# Reading a nanobody's interface with an mRNA interferase

The starting design is a nanobody that sits against strands and loops of an mRNA interferase from Deinococci. All structures and binding outcomes here are computed predictions, and none comes from an experiment.

Target: MKQPASESATLERGQIVLVDFGERGQAEVSFKRPAVVVTNNFANYYAPLVTVIPITSQGLDNIYPMQLLLPYTQTGLPKDSKAQVELIGHIRKDRIVRPVGRLSAELLGELDRRIREHLAL

Starting design: QVQLQESGGGLVQAGGSLRLSCAASGSIFSISFMGWYRQAPGKQRELLASINRNGKTFYADSVKDRFTISRDNAKNTVYLQINSLKPEDTAVYYCNSDVLGPNDNYESYWGQGTQVTVSS

Structure prediction before any mutation:
């Protein structure tokens, strides 16, 4: 491991970042959406891949048990949103466009509980 | 649909200060993020500071104690105060804005940039 994060923002668990989820196909489509970083900080620092949970402002009238409401006042998001734990997945770090915000300690604890339940841990 | 115009750059001696301005026009009520980046020749563009719609700010560690972002909502203008300037701060400074579109797709808009040159 080299290249400390001093050249760019440090990536930390619970941070909300803007991610380009665009398809790799015949017609490249840019699709930028926020997501919560849930990989431990050792892996966030050293690994080329991180695990994220996507965020949407859609469907807030129907929040499933594995989803978590994210109030805009507590996250840095532009609108009330929800984290969709069922869509947990990996991305390459070079897909991260910029920071957006961060979960409070309370919200991150709530998210952790939903992750454990969804993954039966 | 958002237009950004930077101003306030120029030549300044090391240790000096400048205030950069970014005036936004167009569909400004849709703006979710205003940020300042810089890019020196041969280097990657780096985010320096930002302010979101809620007024929450972010600063890169490299400038945290020297740069201050602020906003004047009446003028739809974001400012970057850059103090204690060093020759390594020489770069083109860009204003950036994000608009949250339908289905959570973010669209980014950029100004043309303003040159900051710091002489010793």
């Amino acid at each position: 491991m080299k290249q400390p994060a001093s050249e760019s923002a440090t990536l930390e668990r619970g941070q909300i970042v803007l991610v380009d989820f665009g398809e790799r196909g015949q017609a490249e489509v840019s699709f930028k959406r926020p997501a919560v970083v849930v990989t431990n900080n050792f892996a966030n620092y050293y690994a080329p891949l991180v695990t994220v949970i996507p965020i949407t402002s859609q469907g807030l009238d129907n929040i499933y048990p594995m989803q978590l409401l994210l109030p805009y006042t507590q996250t840095g998001l532009p609108k009330d949103s929800k984290a969709q734990v069922e869509l947990i997945g990996h991305i390459r770090k070079d897909r991260i466009v910029r920071p957006v915000g961060r979960l409070s300690a309370e919200l991150l604890g709530e998210l952790d509980r939903r992750i454990r339940e969804h993954l039966a841990l | 649909q958002v237009q950004l115009q930077e101003s306030g750059g120029g030549l300044v001696q090391a240790g000096g200060s400048l205030r950069l301005s970014c005036a936004a026009s167009g569909s400004i009520f849709s703006i979710s993020f205003m940020g300042w980046y810089r890019q020196a020749p041969g280097k990657q563009r780096e985010l320096l500071a930002s302010i979101n719609r809620n007024g929450k700010t972010f600063y890169a560690d490299s400038v945290k104690d020297r740069f201050t972002i602020s906003r004047d909502n009446a003028k739809n203008t974001v400012y970057l105060q850059i103090n204690s300037l060093k020759p390594e701060d020489t770069a083109v400074y860009y204003c950036n804005s994000d608009v949250l579109g339908p289905n959570d797709n973010y669209e980014s808009y950029w100004g043309q940039g303003t040159q900051v040159t710091v002489s010793s």

Residues are numbered sequentially along each chain, not by an antibody scheme. Target residues are always labelled as such; all others are the binder's.

CDR3 supplies much of the interface. Asp98 forms a salt bridge with target Arg98, Leu100 rests on target Pro78 and Lys79, and Asn103 through Tyr106 run alongside target residues 31 to 34. In CDR1, Ser32 meets target Pro78 and Phe33 meets target Arg98. CDR2 reaches target Tyr72, Gly76 and Pro99.

## Round 1

Problem: Met34 in CDR1 has no lasting target contact, while Asp98 pairs with target Arg98. What happens with p.Met34Thr and p.Asp98His together?

Solution: The variant greatly underperforms the starting baseline in silico and has no reliable pose. Losing the salt bridge may matter, as may disturbing a methionine that usually faces the nanobody's core; the effects cannot be separated.

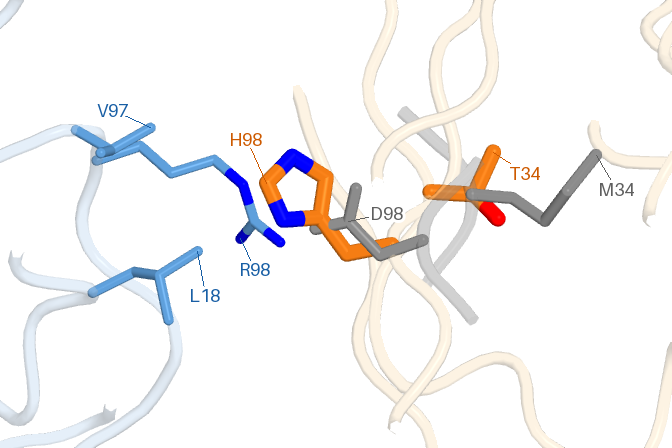
The p.Met34Thr and p.Asp98His swaps near target Leu18, Val97 and Arg98, with old side chains gray, new ones orange and target residues blue. These views use one predicted model apiece and draw its polar contacts as dashes; the text goes by what most predictions agree on, which may be fewer bonds.

## Round 2

Problem: Tyr106 lies against target Leu18, Lys32, Pro34 and Pro78, and its backbone hydrogen-bonds to that lysine's backbone. How does p.Tyr106Asp fare?

Solution: In silico it underperforms by a wide margin, leaving the binder's placement uncertain. A small, charged carboxylate probably cannot replace a ring on this largely nonpolar patch.

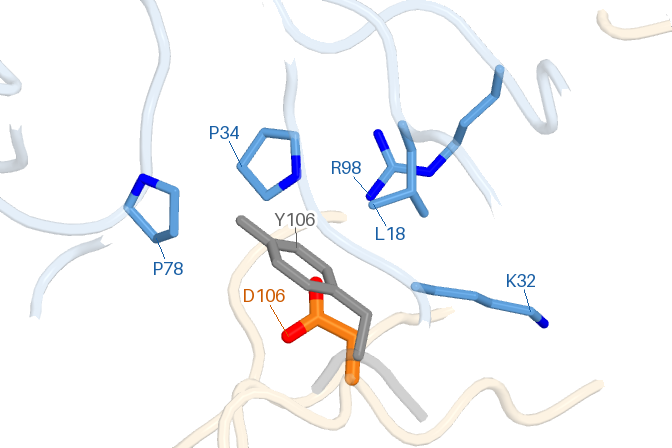
The p.Tyr106Asp variant laid onto the baseline's pose, beside target Leu18, Lys32, Pro34 and Pro78.

## Round 3

Problem: Asp104 in CDR3 touches target Arg33 and hydrogen-bonds to target Thr56 and Ser57. What does p.Asp104Tyr do?

Solution: This swap heavily underperforms in silico, and no trustworthy pose emerges. Tyrosine is likely too bulky to reproduce aspartate's close polar bonds.

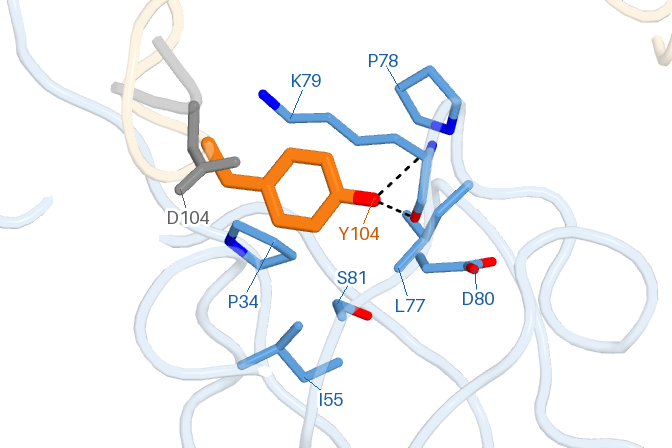
The p.Asp104Tyr swap with target Pro34, Ile55 and Leu77 through Ser81.

## Round 4

Problem: Asn54 in CDR2 rests on target Tyr72, and Ser108 in CDR3 grazes target Lys32. What follows from p.Asn54Tyr with p.Ser108Trp?

Solution: The pair underperforms the baseline in silico. Either large ring might crowd the interface, but without a dependable pose the cause stays open.

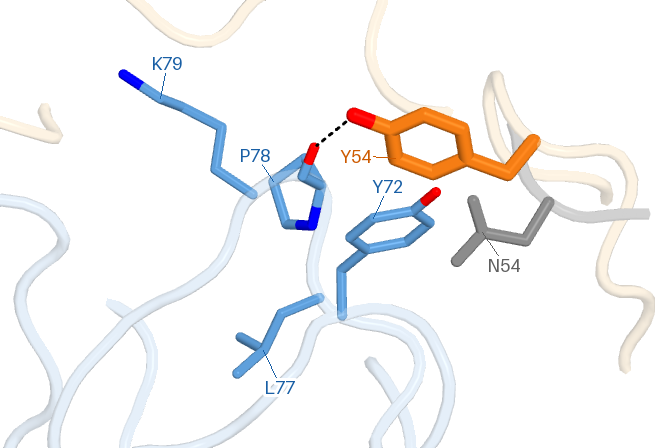
The p.Asn54Tyr swap with target Tyr72, Leu77, Pro78 and Lys79.

## Round 5

Problem: Suppose p.Asp98Glu lengthens the partner of target Arg98, while p.Tyr106Gly removes the ring beside target Leu18 and Pro34. How does the design respond?

Solution: It underperforms severely in silico and cannot be placed with confidence. Ring loss is a plausible cause, given round 2, though glutamate may contribute.

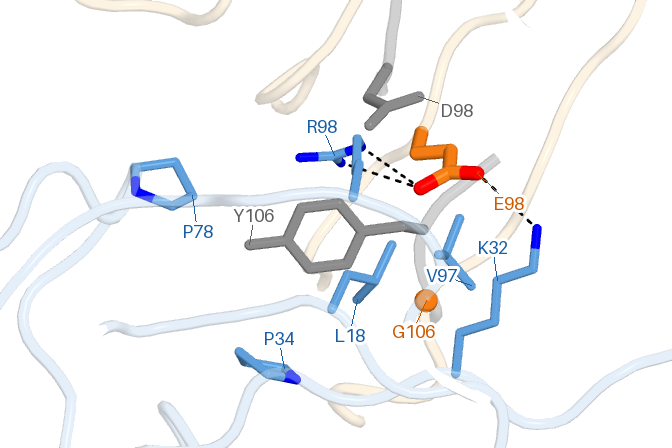
The p.Asp98Glu and p.Tyr106Gly swaps with target Leu18, Lys32, Pro34 and Arg98.

## Round 6

Problem: Asn54 touches target Tyr72. What comes of putting a long, positive side chain there with p.Asn54Arg?

Solution: The variant matches the baseline in silico and is not kept. The pose shifts and Asp98 settles against target Arg98, but Arg54 meets the same tyrosine, apparently adding little.

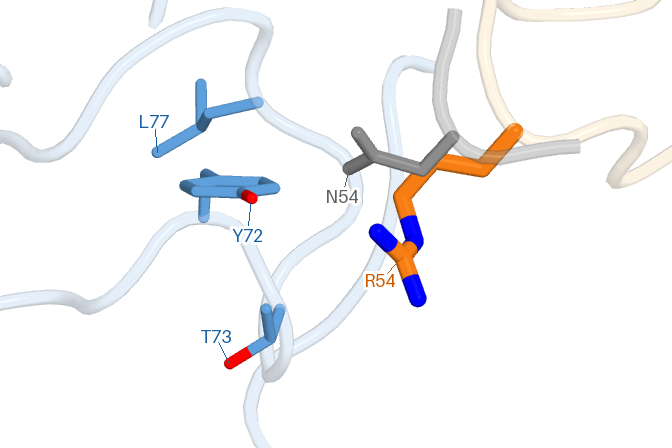
The p.Asn54Arg swap with target Tyr72, Thr73 and Leu77.

## Round 7

Problem: Phe33 leans on target Arg98. Does the larger ring of p.Phe33Trp change anything?

Solution: The result is roughly a tie in silico, so the baseline stays. In a shifted pose, Trp33 touches target Arg98 and Val100, Phe58 gains target Val100 and Gly101, and Asn96 hydrogen-bonds to target Arg98. Extra contacts need not improve predicted binding.

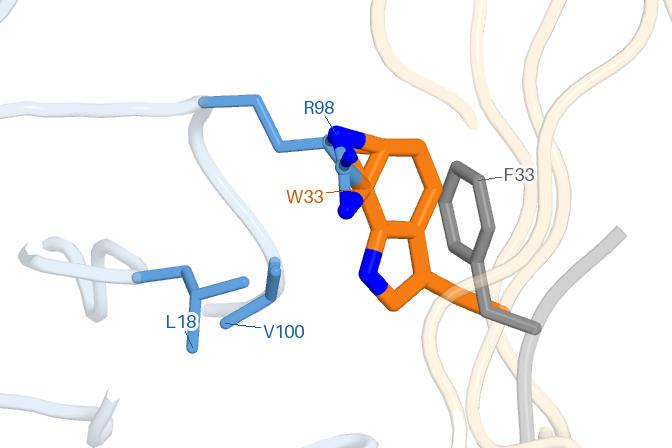
The p.Phe33Trp swap with target Leu18, Arg98 and Val100.

## Round 8

Problem: In CDR1, Phe29 makes no stable target contact, and Phe33 lies on target Arg98. What if p.Phe29Ser and p.Phe33Val remove both rings?

Solution: The variant greatly outperforms the baseline in silico, and both swaps are carried forward. Ser29 brushes target Pro78, while Val33 touches target Arg98 and hydrogen-bonds to it through its own backbone. The binder shifts, bringing Asn52 and Arg53 against target Gly76, with Asn52 bonding to the backbone of target Val100. A slimmer CDR1 may seat better, though neither swap is tested alone.

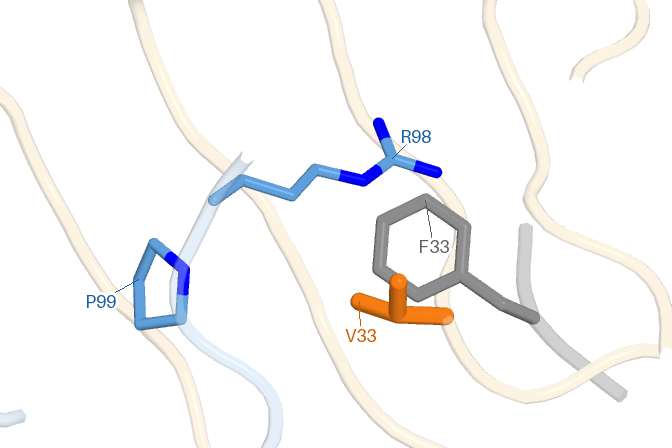
The p.Phe33Val swap with target Arg98 and Pro99.

## Round 9

Problem: Asn52 now touches target Gly76 and bonds to the backbone of target Val100, while Asn54 bonds to that of target Thr73. How do p.Asn52Thr and p.Asn54Ser compare?

Solution: They fall far short, underperforming in silico with no credible pose. The shorter hydroxyl side chains may not reach the backbone groups that the amides do.

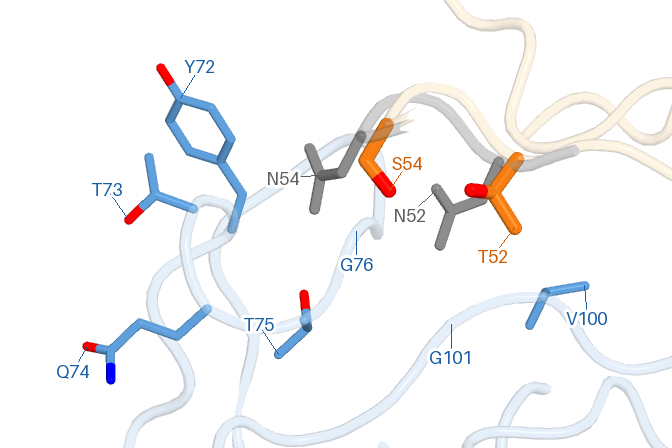
The p.Asn52Thr and p.Asn54Ser swaps with target Tyr72 through Gly76 and Val100.

## Round 10

Problem: Ser50 in CDR2 skims target Pro99; Asn105 in CDR3 touches target Phe31 and bonds to the backbone of target Lys32. What do p.Ser50Lys and p.Asn105Phe bring?

Solution: Together they underperform in silico. Lys50 bonds to the backbones of target Gly76 and Val100, and Phe105 lies on target Phe31 and Arg33 without the old hydrogen bond. The pose moves, parting Ser32 from target Pro78 and loosening Val33's fit on target Arg98. These losses may outweigh the gains.

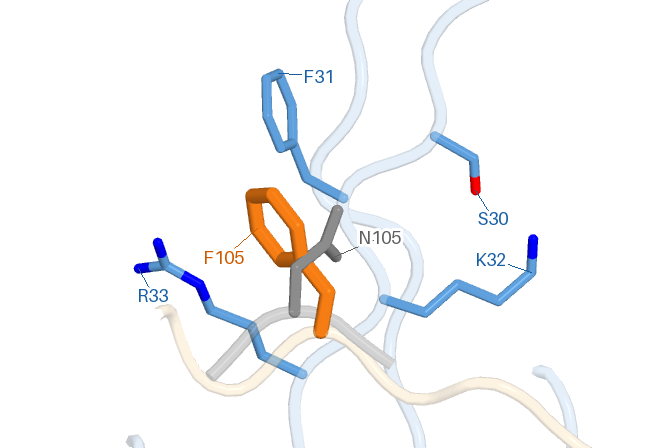
The p.Asn105Phe swap with target Ser30 through Arg33.

## Round 11

Problem: Asn54 bonds to the backbone of target Thr73, and its CDR2 neighbour Lys56 has no regular partner. Where do p.Asn54Leu and p.Lys56Gln lead?

Solution: This pair outperforms in silico and becomes the baseline. Leu54 lies along target Thr73 through Gly76, while Gln56 touches target Arg102 and bonds to its backbone. Framework Asp61 also gains a hydrogen bond to target Thr10. Leucine may fit the loop's contour, and glutamine may avoid repulsion from the arginine; either could account for the gain.

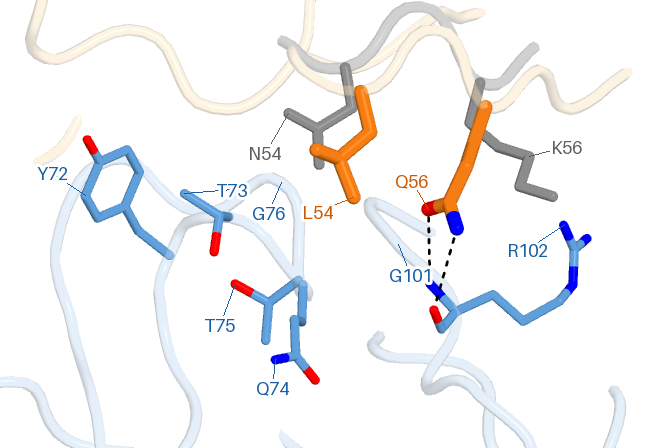
The p.Asn54Leu and p.Lys56Gln swaps with target Tyr72 through Gly76 and Arg102.

## Round 12

Problem: Ile31 in CDR1 just reaches target Pro78, and Ser97 in CDR3 just reaches target Arg98. What is the effect of p.Ile31His with p.Ser97Tyr?

Solution: In silico, the variant underperforms. Both new residues stay marginal, while Gln56 stops resting on target Arg102 and other CDR2 residues gain contacts. These mixed changes do not clearly explain the result.

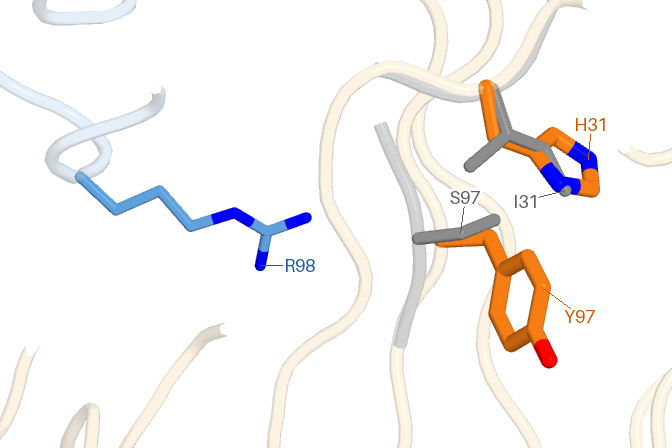
The p.Ile31His and p.Ser97Tyr swaps with target Arg98.

## Round 13

Problem: Tyr106 still covers target Leu18, Lys32, Pro34 and Pro78, and Ser108 now hydrogen-bonds to that lysine. How do p.Tyr106Phe and p.Ser108Tyr fare?

Solution: The combination underperforms in silico. Phe106 keeps tyrosine's contacts, whereas Tyr108 trades the hydrogen bond for contact with target Val97, making position 108 the likelier cause.

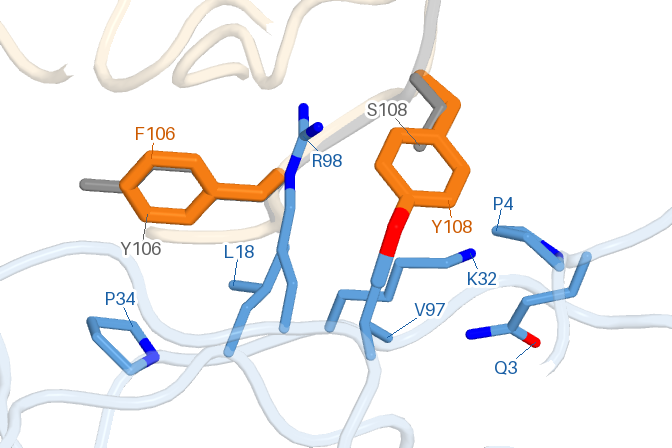
The p.Tyr106Phe and p.Ser108Tyr swaps with target Leu18, Lys32, Pro34 and Val97.

## Round 14

Problem: In CDR1, Ser30 grazes target Pro78 and Ser32 sits against it. What results from p.Ser30Tyr and p.Ser32Thr?

Solution: The design comes out about level in silico, and neither swap is retained. Tyr30 remains peripheral. Thr32 keeps the proline contact and bonds to the backbone of target Gly76, a gain perhaps offset as Gln56 eases off target Arg102.

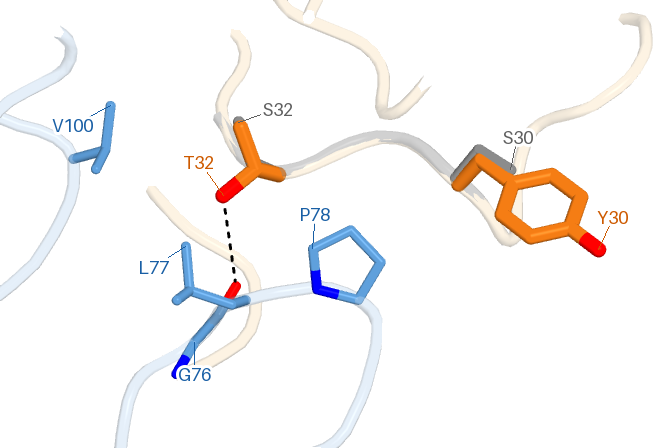
The p.Ser30Tyr and p.Ser32Thr swaps with target Gly76, Leu77, Pro78 and Val100.

## Round 15

Problem: Asp98 now touches target Leu18 besides forming its salt bridge with target Arg98. What does p.Asp98His do alone?

Solution: It outperforms the baseline in silico and is adopted. His98 lies against both target residues and hydrogen-bonds to the arginine, although Ser108 loses its bond to target Lys32. A polar ring may suit this mixed site better than a carboxylate. Round 1's outcome therefore probably reflects p.Met34Thr or the earlier design's different seating.

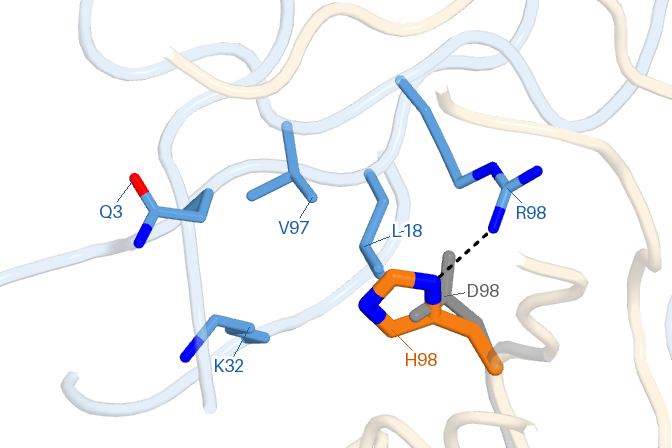
The p.Asp98His swap with target Leu18, Lys32, Val97 and Arg98.

## Round 16

Problem: Gly35, at the end of CDR1, has only glancing contact with target Arg98. What happens when p.Gly35Asp places a negative charge there?

Solution: The variant underperforms sharply in silico. Asp35 does form a salt bridge with the arginine, but Asn96 loses its bond there and Phe58 leaves target Arg102. Crowding or the cost of burying a charge may exceed the bridge's value.

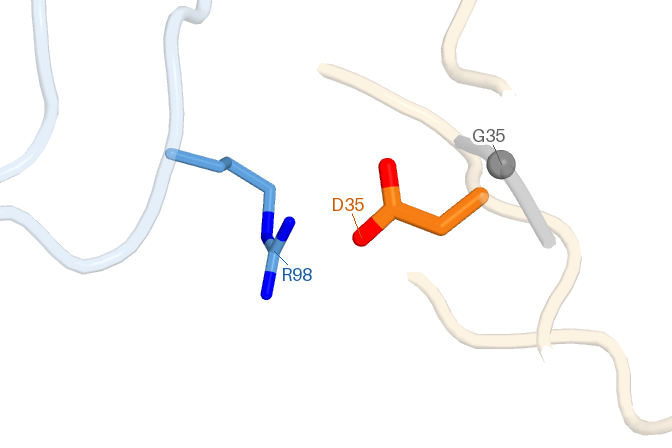
The p.Gly35Asp swap with target Arg98.

## Round 17

Problem: Asn96 in CDR3 hydrogen-bonds to target Arg98. How does the similarly shaped acid of p.Asn96Asp compare?

Solution: It performs on a par with the baseline in silico, so asparagine stays. The hydrogen bond becomes a salt bridge, whose attraction may be cancelled by the cost of stripping water from the charge.

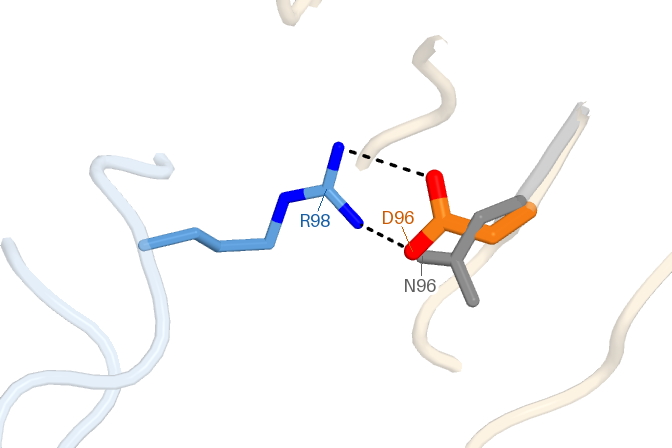
The p.Asn96Asp swap with target Arg98.

## Round 18

Problem: Arg53 in CDR2 rests on target Gly76, and Tyr106 on target Leu18, Lys32, Pro34 and Pro78. What about p.Arg53Lys with p.Tyr106Phe?

Solution: Little changes in silico, and the baseline stands. Lys53 only brushes target Gly76. Phe106 no longer lies against target Lys32 but keeps the backbone bond and its other contacts, suggesting that the ring matters more than the hydroxyl.

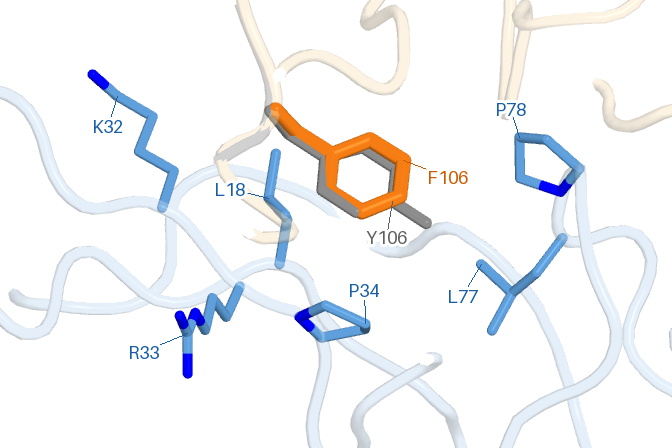
The p.Tyr106Phe swap with target Leu18, Lys32, Pro34 and Pro78.

## What this target wants

The best design comes from round 15 and carries p.Phe29Ser, p.Phe33Val, p.Asn54Leu, p.Lys56Gln and p.Asp98His. It far outperforms the start in silico, with a confidently predicted interface.

Final design: QVQLQESGGGLVQAGGSLRLSCAASGSISSISVMGWYRQAPGKQRELLASINRLGQTFYADSVKDRFTISRDNAKNTVYLQINSLKPEDTAVYYCNSHVLGPNDNYESYWGQGTQVTVSS

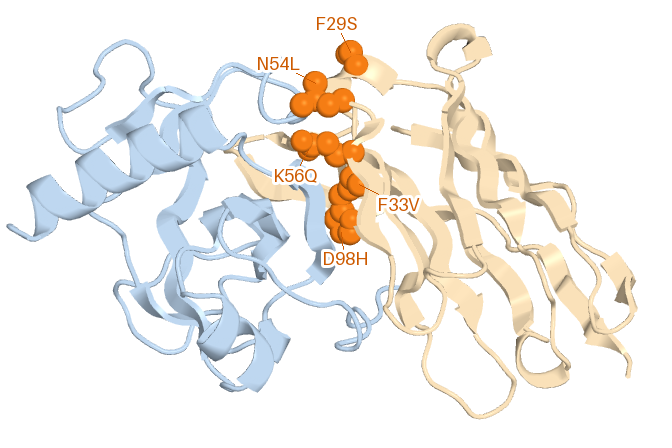
The final complex, with the target pale blue, the binder pale orange and side chains that differ from the start as orange spheres.

In CDR3, the predictions favor an aromatic ring at 106 over target Leu18, Pro34 and Pro78, aspartate at 104 for target Thr56 and Ser57, and probably asparagine at 105 for the backbone of target Lys32. Around target Arg98, they favor compact Val33, the polar ring of His98 and a hydrogen-bonding partner at 96, with glycine left at 35.

In CDR2, the favored arrangement has Asn52 and Gln56 bonding to the backbones of target Val100 and Arg102, Leu54 along target Thr73 through Gly76, and Phe58 across target Pro99 through Arg102. The preferences at 33, 52, 54, 56 and 105 rest on paired swaps and are less certain.

The predictions argue against removing the ring at 106, adding bulk at 104 or probably 108, and shortening 52 and 54 together. They also discourage adding an acid simply because target Arg98 is near, since fit appears to matter more there than charge.